The target was a toxin of the RelE/ParE family, from a type II toxin-antitoxin system of Eubacteriales.

Target sequence: MTYKIKYLPLAVQDLNDIARYLSGFYPKTARRVLKEMREKITKLGDTPRMCEVYALDPTYRKLVADQYLVFYHVNENIKVVEIHRVLRGSWNLPQYLE

The starting design was a 64-residue minibinder with two helices: NEKEYDQEAIDIVFEFFEKILEIEEAIKEAKKKGGKSGEKVEKFKKRLEMLMKKLEDFLRRLLQ

The two are predicted to dock like this:
Amino acid sequence: MTYKIKYLPLAVQDLNDIARYLSGFYPKTARRVLKEMREKITKLGDTPRMCEVYALDPTYRKLVADQYLVFYHVNENIKVVEIHRVLRGSWNLPQYLE
Amino acid sequence: NEKEYDQEAIDIVFEFFEKILEIEEAIKEAKKKGGKSGEKVEKFKKRLEMLMKKLEDFLRRLLQ
């Protein structure tokens, strides 16, 4: 059974912010990172629980793509992976998740 | 209550990113080659502006 992938609005804004930031300085790196992220997010449809639970808020799981973390929920009732945020791993993460 | 976007809609956004980044790479490469590439760089910049505008318009409609 493959879970559907759904993105929240903030996750789409996060992706656009990342693409804009990297494109001005490192377009080659941006292409690699965004491709990696897209591929890993797509794989969550088949293996929604492959990534570790986020210790500070266990409702989230975190997927690592280069220096970025994709925070998501697994909604078992409707078989959906909900992409909530895409954040830089060096940030003070709790303030962006609440 | 909160809007969610399926993978097909976000695949379009990723495709915009890929095209934009490919042009940014081409601009960087053309600038490395020096002065005779100036007309080529300006053509790439015009294509980049058009794609960024299209992406901005798409995101505005998607996220409203």

The site ran from a target strand bearing Ile5, Lys6 and Tyr7 across a helical surface, where nonpolar Val12, Leu15, Pro27 and Leu34 lay alongside basic Arg31 and Arg38. All structures and binding outcomes here came from computation, not experiment. Each mutant was built on and compared with the template, meaning the best design up to that point. Edited positions always belong to the binder.

## Mutant 1: Asp11→Asn

Asp11, in the first helix, formed a salt bridge with target Arg38. As a result of Asp11→Asn, predicted affinity held about level, and the template was kept. The neutral amide lost the bridge but still lay against Arg38, suggesting that a charge here was dispensable.

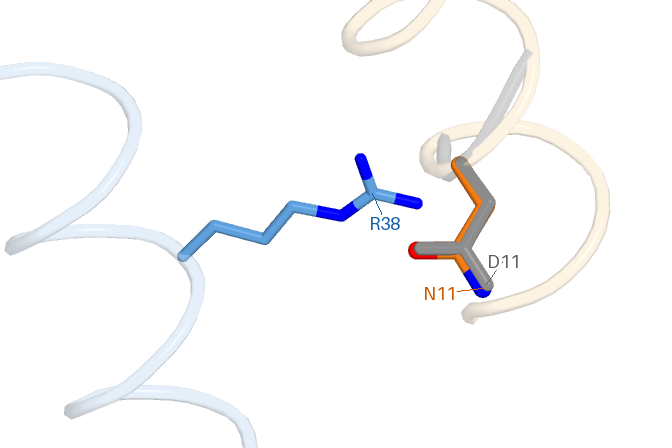
Asp11→Asn beside target Arg38, with the old side chain in gray, the new in orange and the target in blue. In every panel, a dashed line is a polar contact in that particular model; the text follows the consensus of the predictions, so the two can differ.

## Mutant 2: Lys3→Ile + Asp11→Tyr

Lys3, in the N-terminal loop, only grazed target Tyr7, Leu8 and Pro9, while Asp11 paired with Arg38. This variant showed greatly reduced predicted binding and was dropped. Ile3 met target Pro9, and Tyr11 rested on Arg38 without a salt bridge. Since asparagine had been tolerated, lost charge alone was an unlikely cause; the ring's bulk or the loop edit may have been responsible.

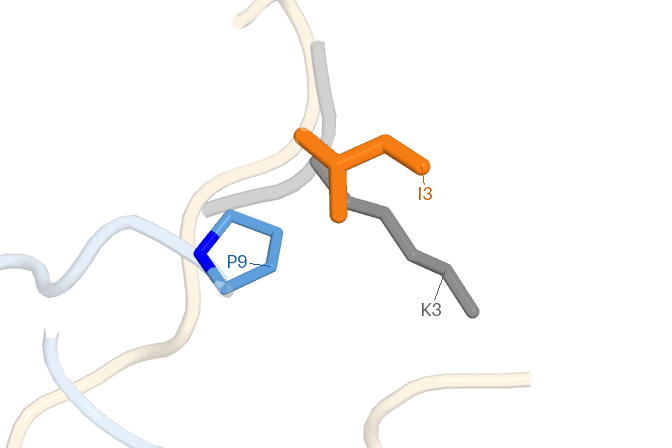
Lys3→Ile near target Pro9.

## Mutant 3: Ile10→Val + Glu24→Leu

In the first helix, Ile10 touched target Tyr7 and Val12, and Glu24 touched Pro27. With the binder carrying both edits, predicted affinity rose, and this mutant became the template. Val10 kept only Tyr7, while Leu24 reached target Ser23 as well as Pro27. Binder Gln7 also gained a hydrogen bond to target Thr42. Leucine plausibly suited the nonpolar proline ring better than a carboxylate did, but neither edit was tested alone.

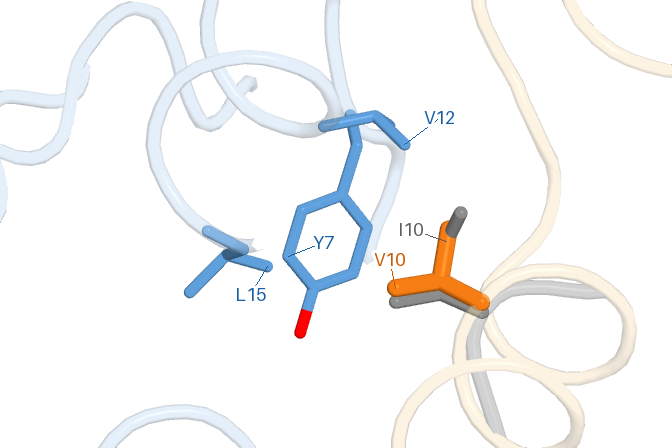
Ile10→Val with target Tyr7, Val12 and Leu15.

## Mutant 4: Leu21→Ile

Leu21, in the first helix, nestled among target Ser23, Pro27, Ala30 and Arg31. As a result of Leu21→Ile, predicted affinity decreased, and the edit was discarded. Isoleucine met the same partners, but nearby contacts lapsed, including that of binder Leu24 with target Pro27. Branching closer to the backbone may have altered how the helix sat, implying that shape mattered as well as hydrophobicity.

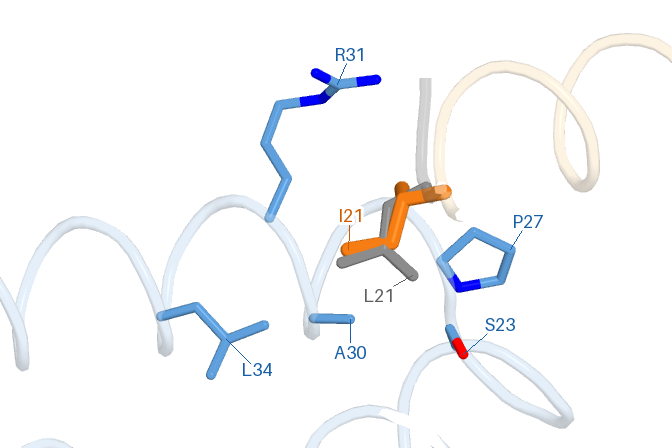
Leu21→Ile among target Ser23, Pro27, Ala30, Arg31 and Leu34.

## Mutant 5: Phe17→Tyr

Phe17, midway along the first helix, lay against target Leu15, Asn16, Ala19 and Leu34. The Phe17→Tyr variant showed essentially unchanged predicted binding, so phenylalanine stayed. Tyrosine gave up Leu15 but retained the rest, reached target Arg20 and hydrogen-bonded to Asn16. Binder Glu18 switched its salt bridge from target Arg31 to Arg38. The gains and losses apparently balanced.

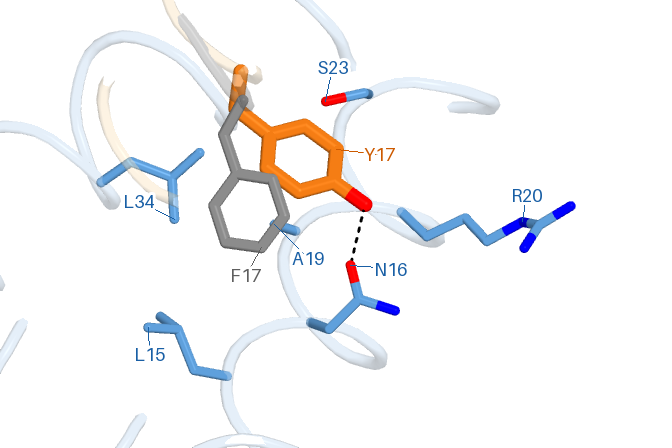
Phe17→Tyr with target Leu15, Asn16, Ala19, Arg20 and Leu34.

## Mutant 6: Phe14→Val + Leu21→Trp

Phe14, in the first helix, covered target Leu15, Leu34 and Arg38; Leu21 sat by Ser23, Pro27, Ala30 and Arg31. With both replaced, affinity was predicted to fall sharply, and the template stood. Val14 reached only Arg38. Trp21 hydrogen-bonded to target Ser23 and extended to Leu34, but binder Gln7 lost its bonds to target Ile5 and Thr42. Stripping the ring from the leucine patch, crowding position 21, or both could have unseated the helix.

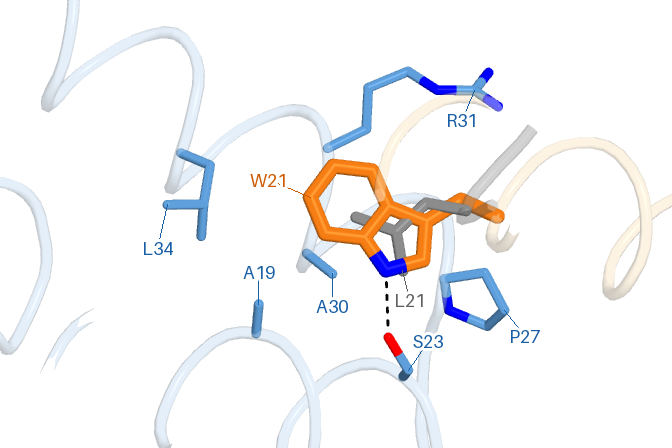
Leu21→Trp among target Ser23, Pro27, Ala30, Arg31 and Leu34.

## Mutant 7: Asp11→Glu + Leu59→Phe

Asp11 leaned on target Arg38 and formed a salt bridge with it, while Leu59, in the second helix, touched Asn16. As a result of these edits, predicted affinity decreased steeply, and neither was kept. Glu11 preserved the bridge and Phe59 added target Val12, though binder Leu24 left target Ser23. These contacts did not explain so large a loss.

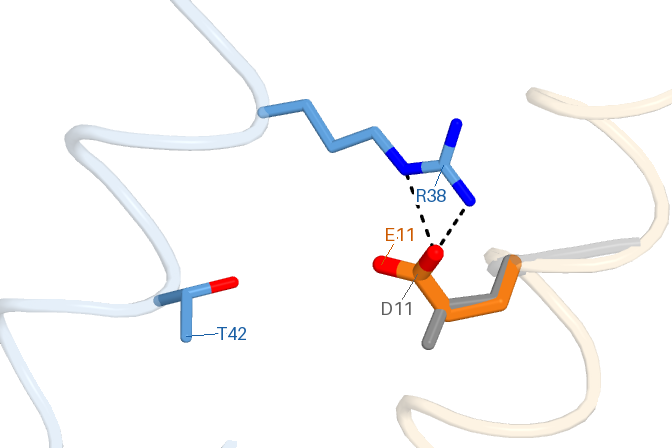
Asp11→Glu with target Arg38 and Thr42.

## Mutant 8: Leu21→Pro

Leu21 spanned target Ser23, Pro27, Ala30 and Arg31. The Leu21→Pro variant showed much weaker predicted binding and was set aside. Proline touched only target Pro27, and contacts shifted as far away as the binder's N-terminal loop. Lacking a backbone amide hydrogen, it probably distorted the helix as well as underfilling the space that leucine had occupied.

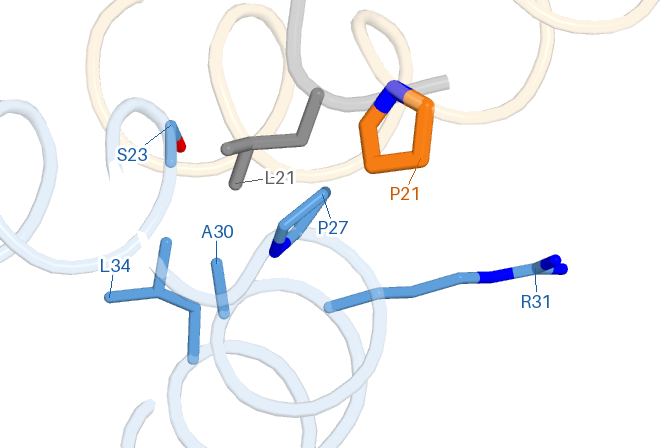
Leu21→Pro among target Ser23, Pro27, Ala30, Arg31 and Leu34.

## Mutant 9: Phe17→Lys

The Phe17 ring contacted target Leu15, Asn16, Ala19 and Leu34. With the binder carrying Phe17→Lys, predicted affinity fell markedly, and the edit was rejected. Like tyrosine, lysine hydrogen-bonded to Asn16, but it lost Leu34 as well as Leu15. A slender, charged chain was probably a poor substitute for a broad ring over this nonpolar patch.

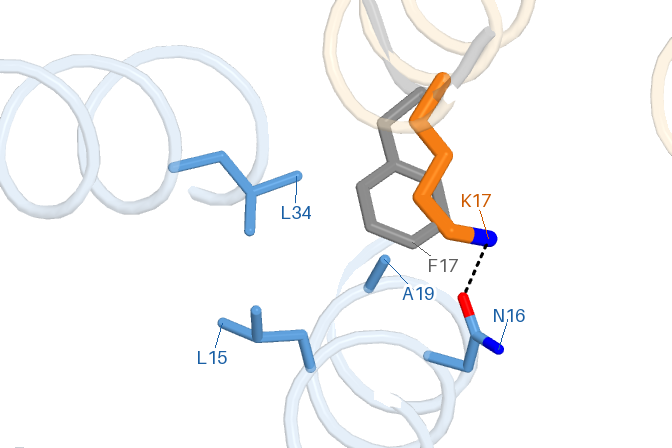
Phe17→Lys with target Leu15, Asn16, Ala19 and Leu34.

## Mutant 10: Glu22→Ile

Glu22, in the first helix, rested against target Arg31. As a result of Glu22→Ile, predicted affinity barely moved, leaving the template in place. Isoleucine made the same contact, which suggested that this position needed no particular charge.

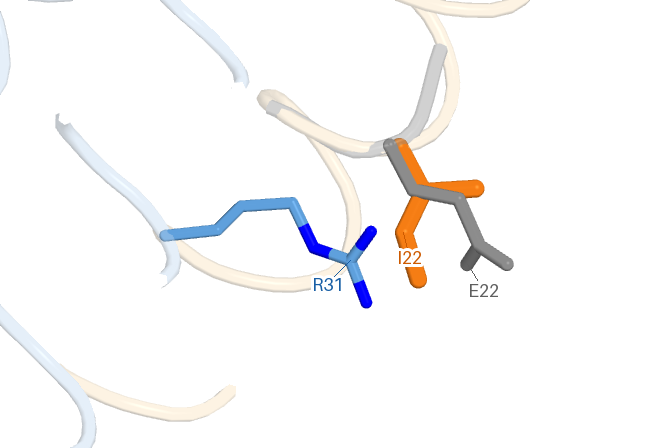
Glu22→Ile beside target Arg31.

## Mutant 11: Tyr5→Ile

Tyr5, in the N-terminal loop, made a backbone hydrogen bond with target Tyr7 and touched Leu8, Pro9 and Val12. The Tyr5→Ile variant showed improved predicted binding and became the template. Isoleucine kept the backbone bond, Pro9 and Val12, but released Leu8. Elsewhere, binder Glu22 gained a salt bridge to target Arg31, while binder Leu24 left target Ser23. A β-branched residue favors an extended backbone, which may have suited pairing with the target's strand.

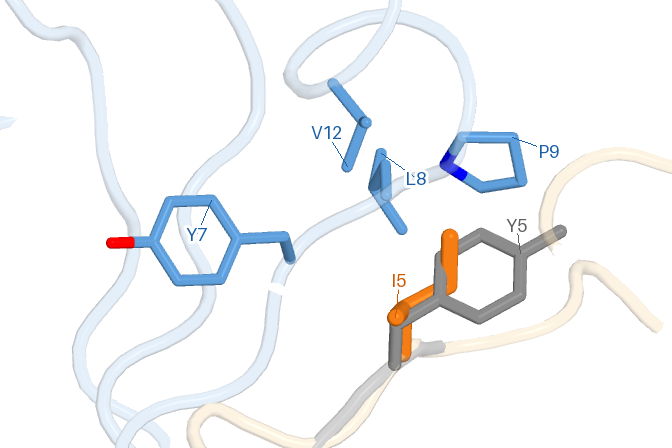
Tyr5→Ile with target Tyr7, Leu8, Pro9 and Val12.

## Mutant 12: Phe17→Trp

Phe17 still lay on target Leu15, Asn16, Ala19 and Leu34. With tryptophan in its place, affinity was predicted to hold steady, and the template was retained. Much like tyrosine, Trp17 traded Leu15 for Arg20, hydrogen-bonded to Asn16 and kept Leu34. Because lysine had also made that hydrogen bond, the aromatic surface seemed to be what counted.

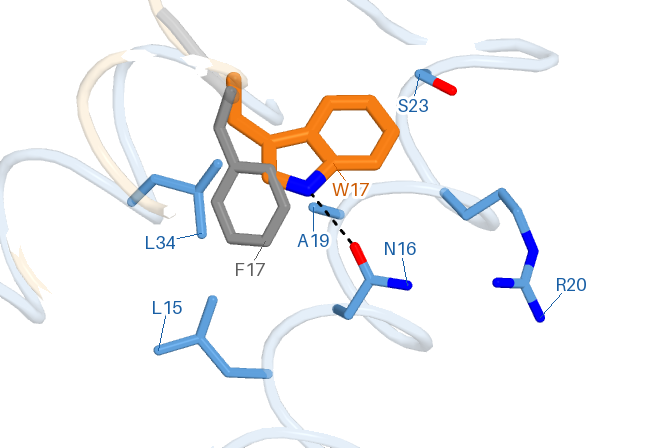
Phe17→Trp with target Leu15, Asn16, Ala19, Arg20 and Leu34.

## Mutant 13: Glu18→Asp

Glu18, in the first helix, formed a salt bridge with target Arg31. Glu18→Asp left predicted affinity about the same and was not adopted. The shorter acid still reached Arg31, although binder Glu22 lost its own bridge. The flexible arginine could presumably accommodate either length.

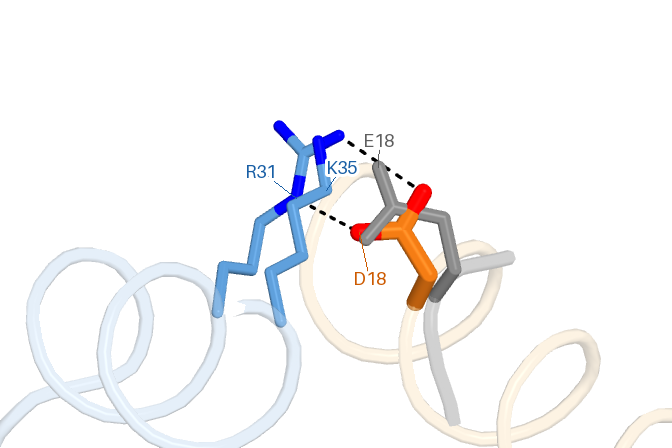
Glu18→Asp with target Arg31 and Lys35.

## Mutant 14: Glu15→Pro + Glu25→Met

In the first helix, Glu15 paired with target Arg38. Glu25 touched target Pro27, Lys28 and Arg31, hydrogen-bonding to the Lys28 backbone and forming a salt bridge with Arg31. This variant showed severely reduced predicted binding and was dropped. Pro15 scarcely reached Arg38, Met25 kept only Pro27, and binder Glu22 lost Arg31. A proline within the helix was the likelier cause, although the edits were not separated.

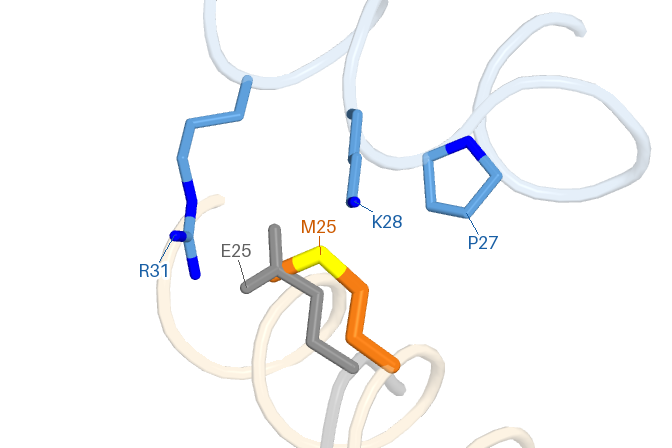
Glu25→Met with target Pro27, Lys28 and Arg31.

## Mutant 15: Glu25→Trp

Glu25 lay against target Pro27 and made polar bonds to Arg31 and the Lys28 backbone. With the binder carrying Glu25→Trp, predicted affinity held, and the template was unchanged. Tryptophan rested on target Pro27 and Lys28 without either bond, and binder Glu22 again lost Arg31. Those interactions thus appeared replaceable, which strengthened the suspicion of Pro15 in the preceding mutant.

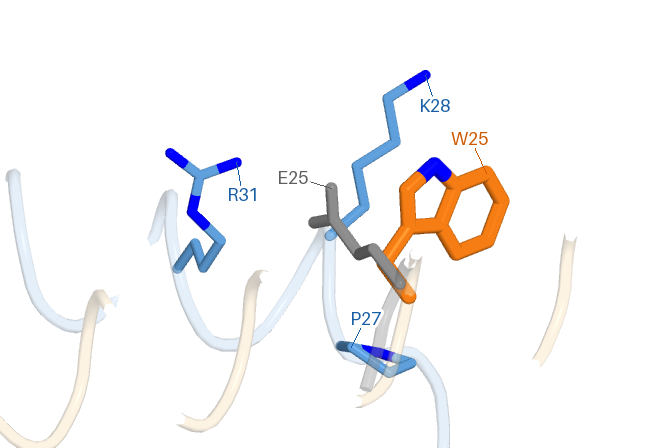
Glu25→Trp with target Pro27, Lys28 and Arg31.

## Mutant 16: Glu15→Asp + Glu22→Ile

Glu15 formed a salt bridge with target Arg38, and Glu22 now formed one with Arg31. After these edits, predicted affinity stayed about level, and neither was carried forward. Asp15 kept its bridge, while Ile22 merely touched Arg31. Binder Glu18 and Glu25 probably supplied enough negative charge around that arginine.

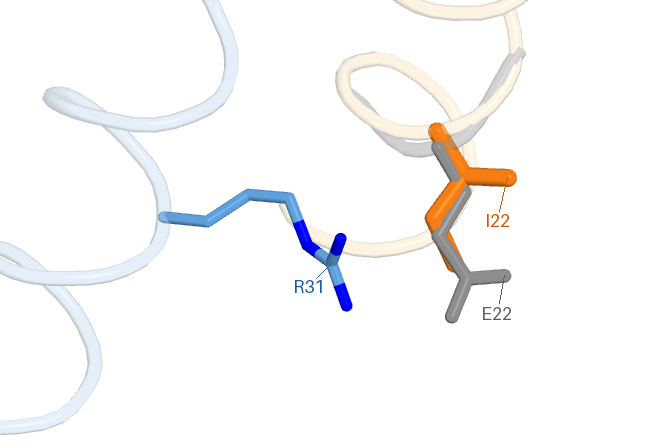
Glu22→Ile next to target Arg31.

## The final design

Mutant 11 was the best design overall, carrying Tyr5→Ile + Ile10→Val + Glu24→Leu. It was predicted to bind better than the starting design, and its interface was modelled with confidence.

Final sequence: NEKEIDQEAVDIVFEFFEKILEILEAIKEAKKKGGKSGEKVEKFKKRLEMLMKKLEDFLRRLLQ

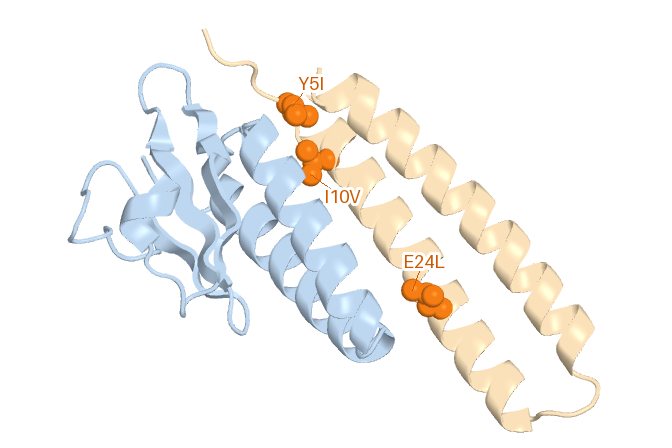
The final complex, with the target in pale blue, the binder in pale orange and the side chains changed from the start as orange spheres.

## What the target wanted

The predictions favored an unbroken helix presenting nonpolar side chains at binder positions 14, 17 and 21. Position 17 needed an aromatic ring over target Ala19 and Leu34, with phenylalanine, tyrosine and tryptophan serving about equally. Position 21, by target Pro27 and Ala30, preferred leucine even to isoleucine. Phe14 covered target Leu15 and Leu34 and seemed worth keeping, though it was never edited alone.

At one end of the site, the predictions favored isoleucine over tyrosine at binder position 5, which joined Gln7 in backbone pairing with the target's strand. Val10 and Leu24 were favored as a pair. Binder acids at 11, 15, 18, 22 and 25 complemented target Arg31 and Arg38, but those at 11, 22 and 25 could each be neutralized without a clear predicted cost.

The features to avoid were proline within the first helix, lysine at 17 and departures from leucine at 21. Added bulk at 11, 21 or 59 also accompanied large predicted losses, though always alongside another edit.